Antibody Fv variants against the DnaJ J domain

The target is the J domain of chaperone protein DnaJ from Vesicomyosocius okutanii subsp. Calyptogena okutanii.

Target sequence: DFYEILGIAKNTDVKQIKKAYKRLAMKHHPDRVKDNKELAEKKFKEIQKAYAILSDTQKRQAYDQFG

Starting heavy and light chains, each numbered sequentially: VH: EVQLVQSGAEVKKPGSSVKVSCKASGYIFLMYAISWVRQAPGQGLEWMGEIYTVFDTAYYAQKFQGRVTITADESTSTAYMELSSLRSEDTAVYYCARDDLFSGLLAYWGQGTLVTVSS VL: NFMLTQPHSVSESPGKTVTISCTRSSGSISKYYVQWYQQRPGSAPTTVIYRGNKRPSGVPDRFSGSIDSSSNSASLTISGLKTEDEADYYCQSYDSSLKASVFGGGTKLTVL

Predicted complex (target, then binder):
């Protein structure tokens, strides 16, 4: 669930979705990872995928509809 | 499709500054960094620095520290590189490239901007 | 800071195999990903190998990459050389601890 990945509610507006993405990007950024870069990369890609869908009005609407 | 479109060629005098733009499209600007790479005539590729667009934070190669400024404007999906105190050895093609945050892969490149520094 | 050292030029006949080395001066080459770019005159570079040994879509499988920890080097191998492979080749590695990307000096490949 993309909303769970970003740690936000399903009614969160786009401005707050961006803030959530920036916080998670900082937390999971590769410059902050000492070990297991593969796992960190996988996690970061999941965050990016969630943001890519939920930050686009049309893609978000499709995701909410078909899931 | 991912595109990086750079501003046109420039001719500059020694001691001046140049600012090259790089307009990105076809992807989400905040999900990737933008690197700047230059290539003097007949020479190899030289990394100048990058901007992490998500944090609006730039990092520079030591050689260019103090002379280069890299910025980004999210509202226009455009990155900028400004090089000051130009010298003849700064004559080069300047590229922007989309930078993968983990691998450092530069998968998509702009068309290049020739900057000629001559008296 | 570190350097990536490549031979200045290599040449080989069509149909043969060439290997281009990329040696890291300090720190371990295997700790970070290595990319390889091909550049033809007048054009921006394009990727032929990323993450040490992976090929982007559209790059022929005669291009391969490897990492040798004992010599602290990466290698680009091109088998079945074609005249169209004549280009400049650059290795590149990003060191996240230094927040710096480094290119090798480049190798001019001539196909005779």
């Amino acid at each position: 669930d993309f909303y769970e990945i970003l740690g936000i509610a399903k009614n969160t507006d786009v401005k707050q979705i961006k803030k959530a993405y920036k916080r998670l990007a900082m937390k999971h950024h590769p410059d902050r990872v000492k070990d297991n870069k593969e796992l960190a990369e996988k996690k970061f890609k999941e965050i990016q995928k969630a943001y890519a869908i939920l930050s686009d009005t049309q893609k978000r609407q499709a995701y909410d509809q078909f899931g | 499709e991912v595109q990086l479109v750079q501003s046109g060629a420039e001719v500059k005098k020694p001691g001046s500054s140049v600012k090259v733009s790089c307009k990105a499209s076809g992807y989400i600007f905040l999900m990737y960094a933008i690197s700047w790479v230059r290539q003097a005539p007949g020479q190899g590729l030289e990394w100048m620095g990058e901007i992490y667009t998500v944090f609006d934070t730039a990092y520079y190669a030591q050689k260019f520290q103090g002379r280069v400024t890299i910025t980004a404007d999210e509202s226009t999906s455009t990155a900028y590189m400004e090089l000051s105190s130009l010298r003849s050895e700064d004559t080069a093609v300047y590229y922007c490239a989309r930078d993968d945050l983990f691998s450092g892969l530069l998968a998509y490149w702009g068309q290049g901007t020739l900057v000629t520094v001559s008296s | 800071n570190f350097m990536l050292t490549q031979p200045h030029s290599v040449s080989e006949s069509p149909g043969k195999t060439v290997t281009i080395s990329c040696t890291r001066s300090s720190g371990s080459i295997s700790k970070y990903y290595v990319q390889w770019y091909q550049q033809r005159p007048g054009s921006a570079p394009t990727t032929v190998i990323y993450r040490g040994n992976k090929r982007p879509s559209g790059v022929p499988d005669r291009f391969s990459g490897s990492i040798d920890s004992s010599s602290n080097s990466a290698s680009l191998t091109i088998s079945g050389l074609k005249t169209e492979d004549e280009a400049d080749y650059y290795c590149q590695s990003y060191d996240s601890s230094l927040k710096a990307s480094v290119f090798g000096g480049g190798t001019k490949l001539t196909v005779l």

All structures and outcomes here are computed predictions, plausible but untested by experiment.

Trial 1 changes heavy aspartate 99, in CDR-H3, to alanine. Predicted binding is stronger than for the starting design. Neither side chain holds a steady contact with the target. Elsewhere, light Tyr33 settles against target Lys37 and Glu41, but hydrogen bonds to target Asp31 and Lys37 disappear, and heavy Asp100 approaches the like-charged target Glu41. These mixed changes do not readily explain the gain. This variant becomes the parent, the best design so far and the basis for further edits.

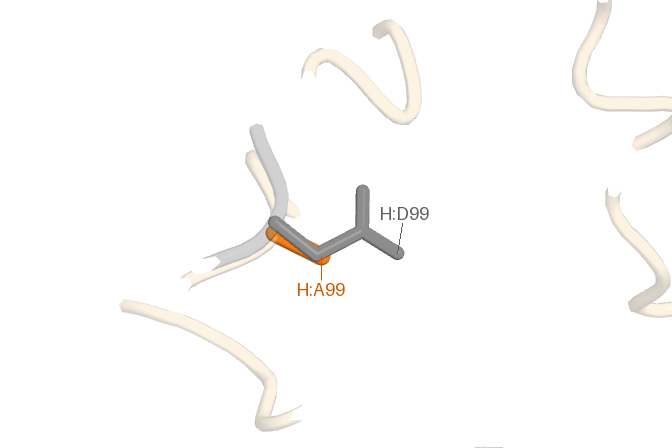
Heavy aspartate 99 to alanine, with the old side chain gray and the new one orange; target residues, blue in close-ups, are too distant to appear here. Dashes in these pictures mark polar contacts in a single prediction; the discussion ignores those that don't recur across predictions.

Trial 2 combines heavy phenylalanine 102 to tryptophan, in CDR-H3, with light serine 96 to leucine, in CDR-L3. The pair underperforms the parent in silico and is dropped. Tryptophan occupies the same patch as phenylalanine, formed by target Pro30, Val33, Ala40, Glu41 and Phe44, and leucine touches target Pro30 as serine does. Light Tyr33 loses its packing against target Glu41, but neither edit can be singled out as the cause.

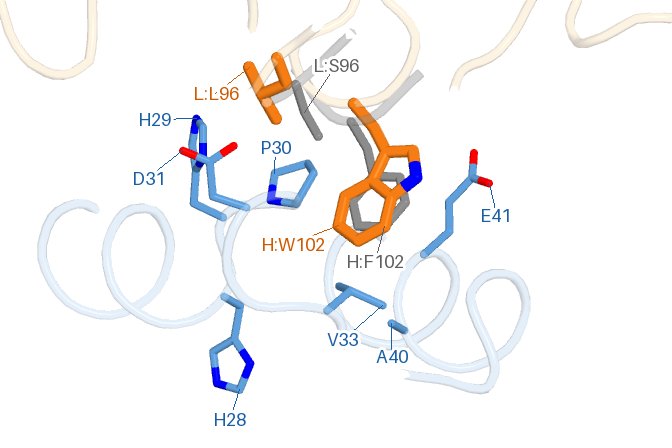
Heavy phenylalanine 102 to tryptophan and light serine 96 to leucine, with target His29, Pro30, Val33 and Glu41.

Trial 3 changes heavy phenylalanine 102 to leucine and light serine 96 to isoleucine. Predicted binding is weaker, so the parent stays. Leucine keeps target Pro30, Glu41 and Phe44 and reaches Lys45, but gives up Val33 and Ala40. Isoleucine adds target His29. A smaller, nonaromatic side chain at heavy 102 may cover its patch less well, although the light edit could also contribute.

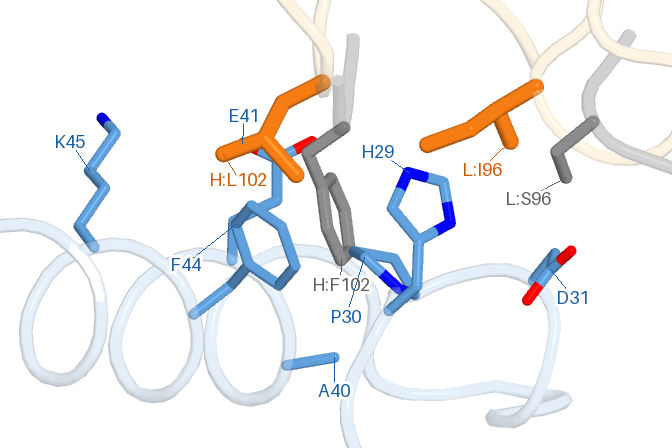
Heavy phenylalanine 102 to leucine and light serine 96 to isoleucine, with target His29, Pro30, Phe44 and Lys45.

Trial 4 pairs heavy tyrosine 52 to phenylalanine, in CDR-H2, with light lysine 99 to arginine, in CDR-L3. Predicted binding is about the same, and neither edit is kept. Without the hydroxyl, heavy 52 loses its hydrogen bond to target His29, though the ring still rests there. Arginine preserves the salt bridge to target Asp31 and also leans on His29. The changes may be individually minor, or they may cancel.

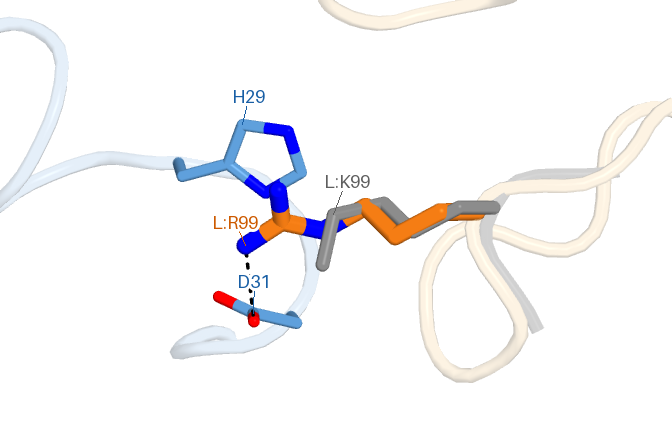
Light lysine 99 to arginine, with target His29 and Asp31.

In trial 5, heavy phenylalanine 102 to tyrosine accompanies light lysine 99 to tyrosine. This variant underperforms in silico and is set aside. Heavy Tyr102 retains most of its patch but misses target Val33. Light Tyr99 lies against target His29 and Asp31, with a hydrogen bond replacing the salt bridge to Asp31. Either the lost charge pairing or a hydroxyl in a largely nonpolar patch could be responsible.

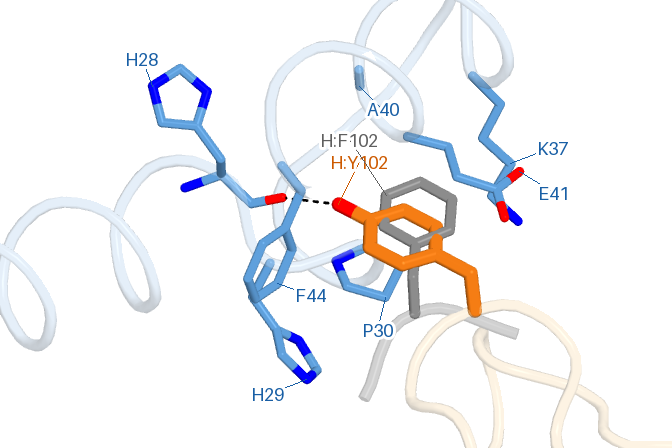
Heavy phenylalanine 102 to tyrosine, with target Pro30, Ala40, Glu41 and Phe44.

Trial 6 makes a single CDR-H2 edit, heavy phenylalanine 55 to leucine. Predicted binding weakens, and the parent stands. The ring spans Ala25 and Met26 on a target helix, whereas leucine reaches only Met26, leaving Ala25 to heavy Val54. In this pose, with nothing else edited, the reduced coverage by heavy 55 is a plausible cost.

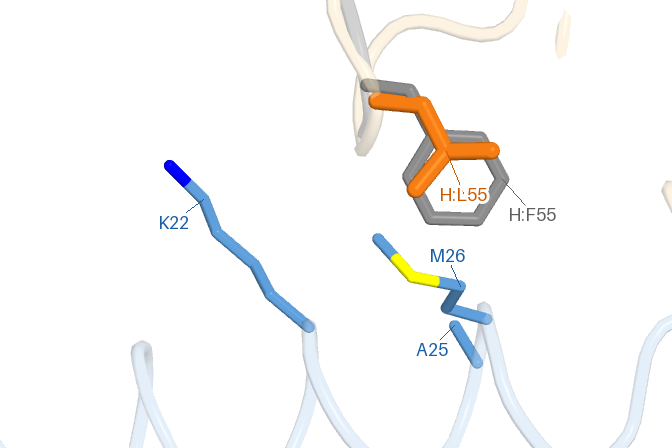
Heavy phenylalanine 55 to leucine, with target Lys22, Ala25 and Met26.

Trial 7 joins heavy leucine 101 to phenylalanine, in CDR-H3, with light arginine 51 to asparagine, in CDR-L2. The result is roughly level with the parent in silico and is not carried forward. Both side chains at heavy 101 meet target Phe44. Asparagine trades the salt bridge with target Glu41 for a hydrogen bond, but also removes a positive charge near target Lys45, so lost attraction and relieved repulsion may balance.

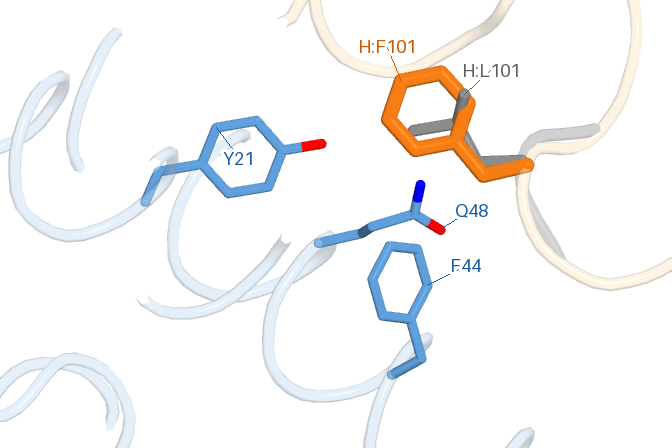
Heavy leucine 101 to phenylalanine, with target Tyr21, Phe44 and Gln48.

Trial 8 changes heavy tyrosine 52 to asparagine and, in CDR-L1, light tyrosine 33 to glutamine. Predicted binding is weaker, so both tyrosines stay. Asparagine still hydrogen bonds to target His29 but has no ring to lay against it. Glutamine makes no lasting contact, whereas light Tyr33 touches target Lys37 and hydrogen bonds to Glu41. Neighboring contacts also rearrange. Lost aromatic surface at either site may explain the decline.

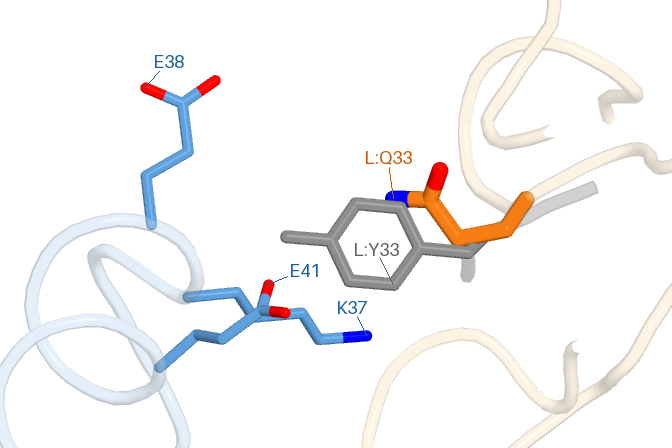
Light tyrosine 33 to glutamine, with target Lys37, Glu38 and Glu41.

Trial 9 takes light serine 30 to glutamine, in CDR-L1. Predicted binding is essentially unchanged, and the parent is retained. Both residues make a backbone hydrogen bond with target Lys37. An interaction through the main chain can survive a change of side chain, which probably accounts for the tolerance.

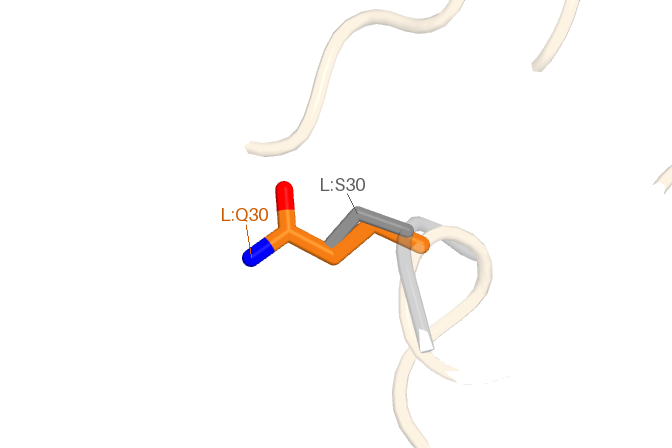
Light serine 30 to glutamine, with no target residue near enough to be drawn.

Trial 10 combines heavy valine 54 to glutamine, in CDR-H2, with light tyrosine 33 to tryptophan. In silico, the combination underperforms and is discarded. Valine sits against target Tyr21 and Lys22, while the longer, polar glutamine only grazes Lys22, Ala25 and Phe44. Tryptophan merely brushes target Glu38 and Glu41, without tyrosine's hydrogen bond. Both sites appear to fit more loosely despite their larger side chains.

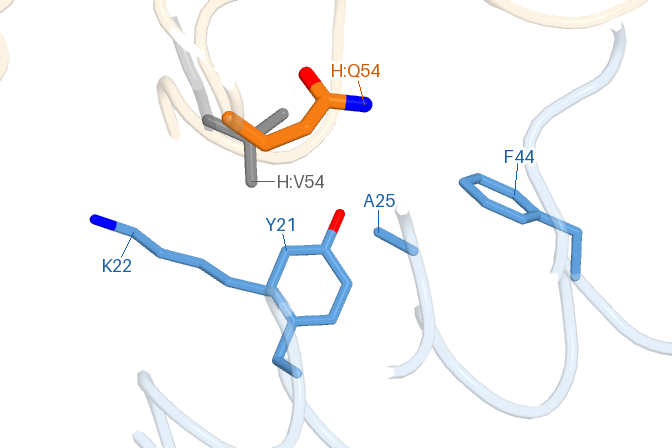
Heavy valine 54 to glutamine, with target Tyr21, Lys22, Ala25 and Phe44.

Trial 11 changes light asparagine 53 to aspartate, in CDR-L2. It performs about as well as the parent in silico and is not adopted. Neither residue steadily engages the target, so the new charge probably has little to act on. Heavy Phe55 picks up a contact with target His29, without evident benefit.

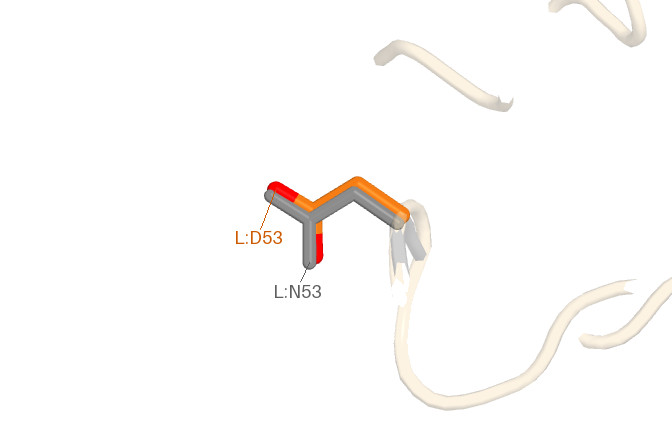
Light asparagine 53 to aspartate, with no target residue near enough to be drawn.

Trial 12 pairs heavy methionine 31 to phenylalanine, in CDR-H1, with heavy phenylalanine 102 to tryptophan. The variant outperforms the parent in silico and replaces it. Heavy Phe31 keeps methionine's packing with target Gln48, Tyr51 and Ala52 and adds Tyr21, though the backbone hydrogen bond to Gln48 goes. A ring plausibly suits this tyrosine-lined site. Heavy Trp102 covers the same patch as before. Elsewhere, heavy Glu74 in the framework gains a salt bridge to target Lys22, while light Tyr33 lets go of target Lys37 and Glu41. Since tryptophan also appears in the unsuccessful trial 2, heavy Phe31 is a tempting explanation, but neither edit is tested alone.

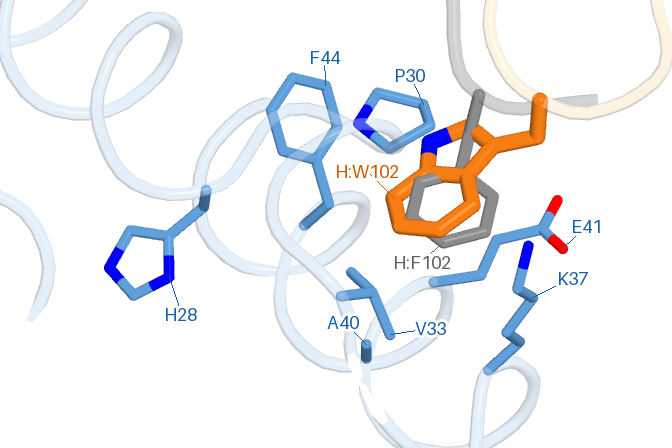
Heavy phenylalanine 102 to tryptophan, with target Pro30, Val33, Ala40, Glu41 and Phe44.

Trial 13 changes heavy tryptophan 102 to glutamate. Predicted binding is far weaker, and tryptophan stays. The variant cannot be placed reliably on the target, so there are no new contacts to interpret. The likely reason is that glutamate removes a broad ring from target Pro30, Val33, Ala40 and Phe44 and would put a negative charge beside Glu41.

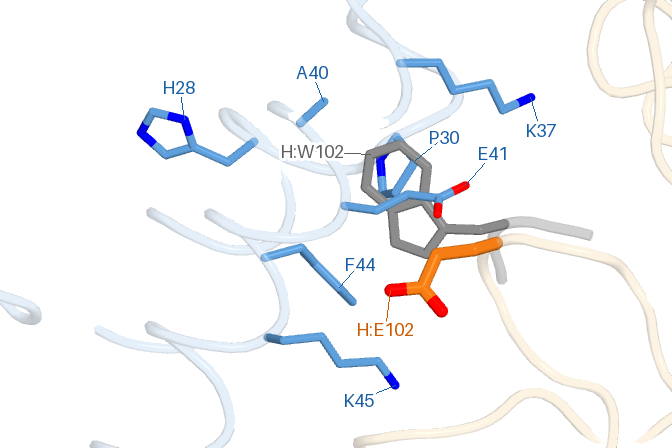
Heavy tryptophan 102 to glutamate, with target Pro30, Ala40, Glu41 and Phe44.

Trial 14 takes heavy phenylalanine 31 to serine. It underperforms in silico by a wide margin and is rejected. Serine restores the backbone hydrogen bond to target Gln48 but loses the ring's packing with Tyr21, Gln48, Tyr51 and Ala52. Polar gains elsewhere, including a salt bridge from heavy Asp100 to target Lys45, do not compensate. This single edit suggests that nonpolar bulk matters greatly at heavy 31.

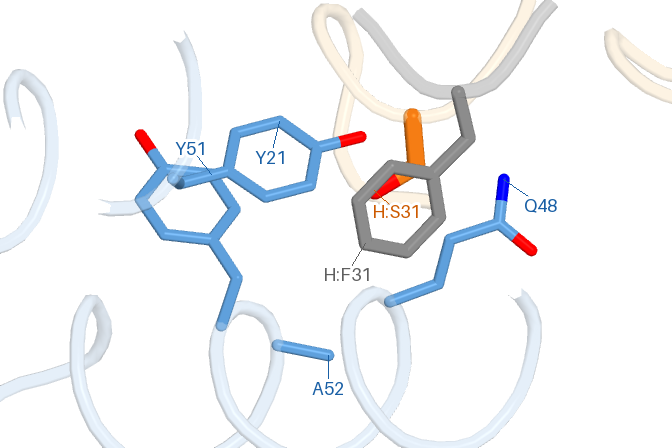
Heavy phenylalanine 31 to serine, with target Tyr21, Gln48, Tyr51 and Ala52.

Trial 15 combines heavy phenylalanine 55 to serine with light glycine 52 to aspartate, in CDR-L2. Predicted binding is stronger, and both edits are kept. Serine retains target Met26 but releases Ala25 and His29. Aspartate forms a salt bridge with target Lys34, where glycine has no steady contact. The pose also shifts, giving target Arg32 a salt bridge with heavy Glu50 and a hydrogen bond with heavy Tyr52. Heavy Asp100 moves away from the like-charged target Glu41, while light Lys99 loses its bridge to target Asp31 and heavy Trp102 leaves target Val33. The new charge pairing may outweigh the sort of packing loss seen in trial 6, but the two edits cannot be credited separately.

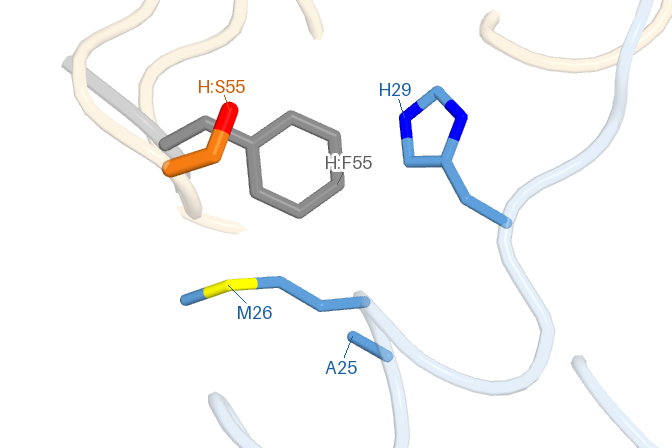
Heavy phenylalanine 55 to serine, with target Ala25, Met26 and His29.

The trial 15 variant is the best of the series, with predicted binding far stronger than the start. It carries heavy Phe31, Ser55, Ala99 and Trp102, together with light Asp52.

Final sequences: VH: EVQLVQSGAEVKKPGSSVKVSCKASGYIFLFYAISWVRQAPGQGLEWMGEIYTVSDTAYYAQKFQGRVTITADESTSTAYMELSSLRSEDTAVYYCARADLWSGLLAYWGQGTLVTVSS VL: NFMLTQPHSVSESPGKTVTISCTRSSGSISKYYVQWYQQRPGSAPTTVIYRDNKRPSGVPDRFSGSIDSSSNSASLTISGLKTEDEADYYCQSYDSSLKASVFGGGTKLTVL

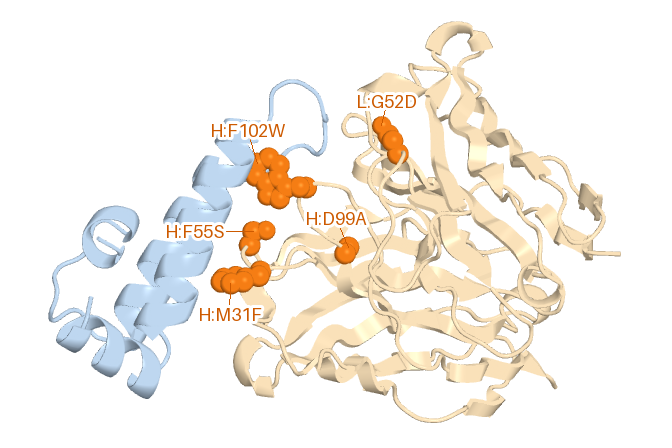
The final complex, with the target pale blue, the binder pale orange and side chains that differ from the start as orange spheres.

Against this target, the predictions favor aromatic anchors at heavy 31 and heavy 102. Phenylalanine suits the first, among target Tyr21, Gln48, Tyr51 and Ala52. Phenylalanine or tryptophan suits the second, against target Pro30, Ala40, Glu41 and Phe44. Paired edits give less certain support for compact valine at heavy 54, a ring at heavy 52, a hydrophobic residue at heavy 101 and tyrosine at light 33. Alanine is preferred to aspartate at heavy 99, for reasons the contacts leave open.

Around these anchors, the favored model matches the target's basic residues with acidic ones: heavy Glu74 with target Lys18 and Lys22, heavy Glu50 with target Arg32, and light Asp52 with target Lys34. Heavy 55 appears to depend on context, since leucine alone is disfavored while serine is accommodated alongside light Asp52 in a shifted pose. Above all, the predictions argue against a small polar residue at heavy 31 or a negative charge at heavy 102.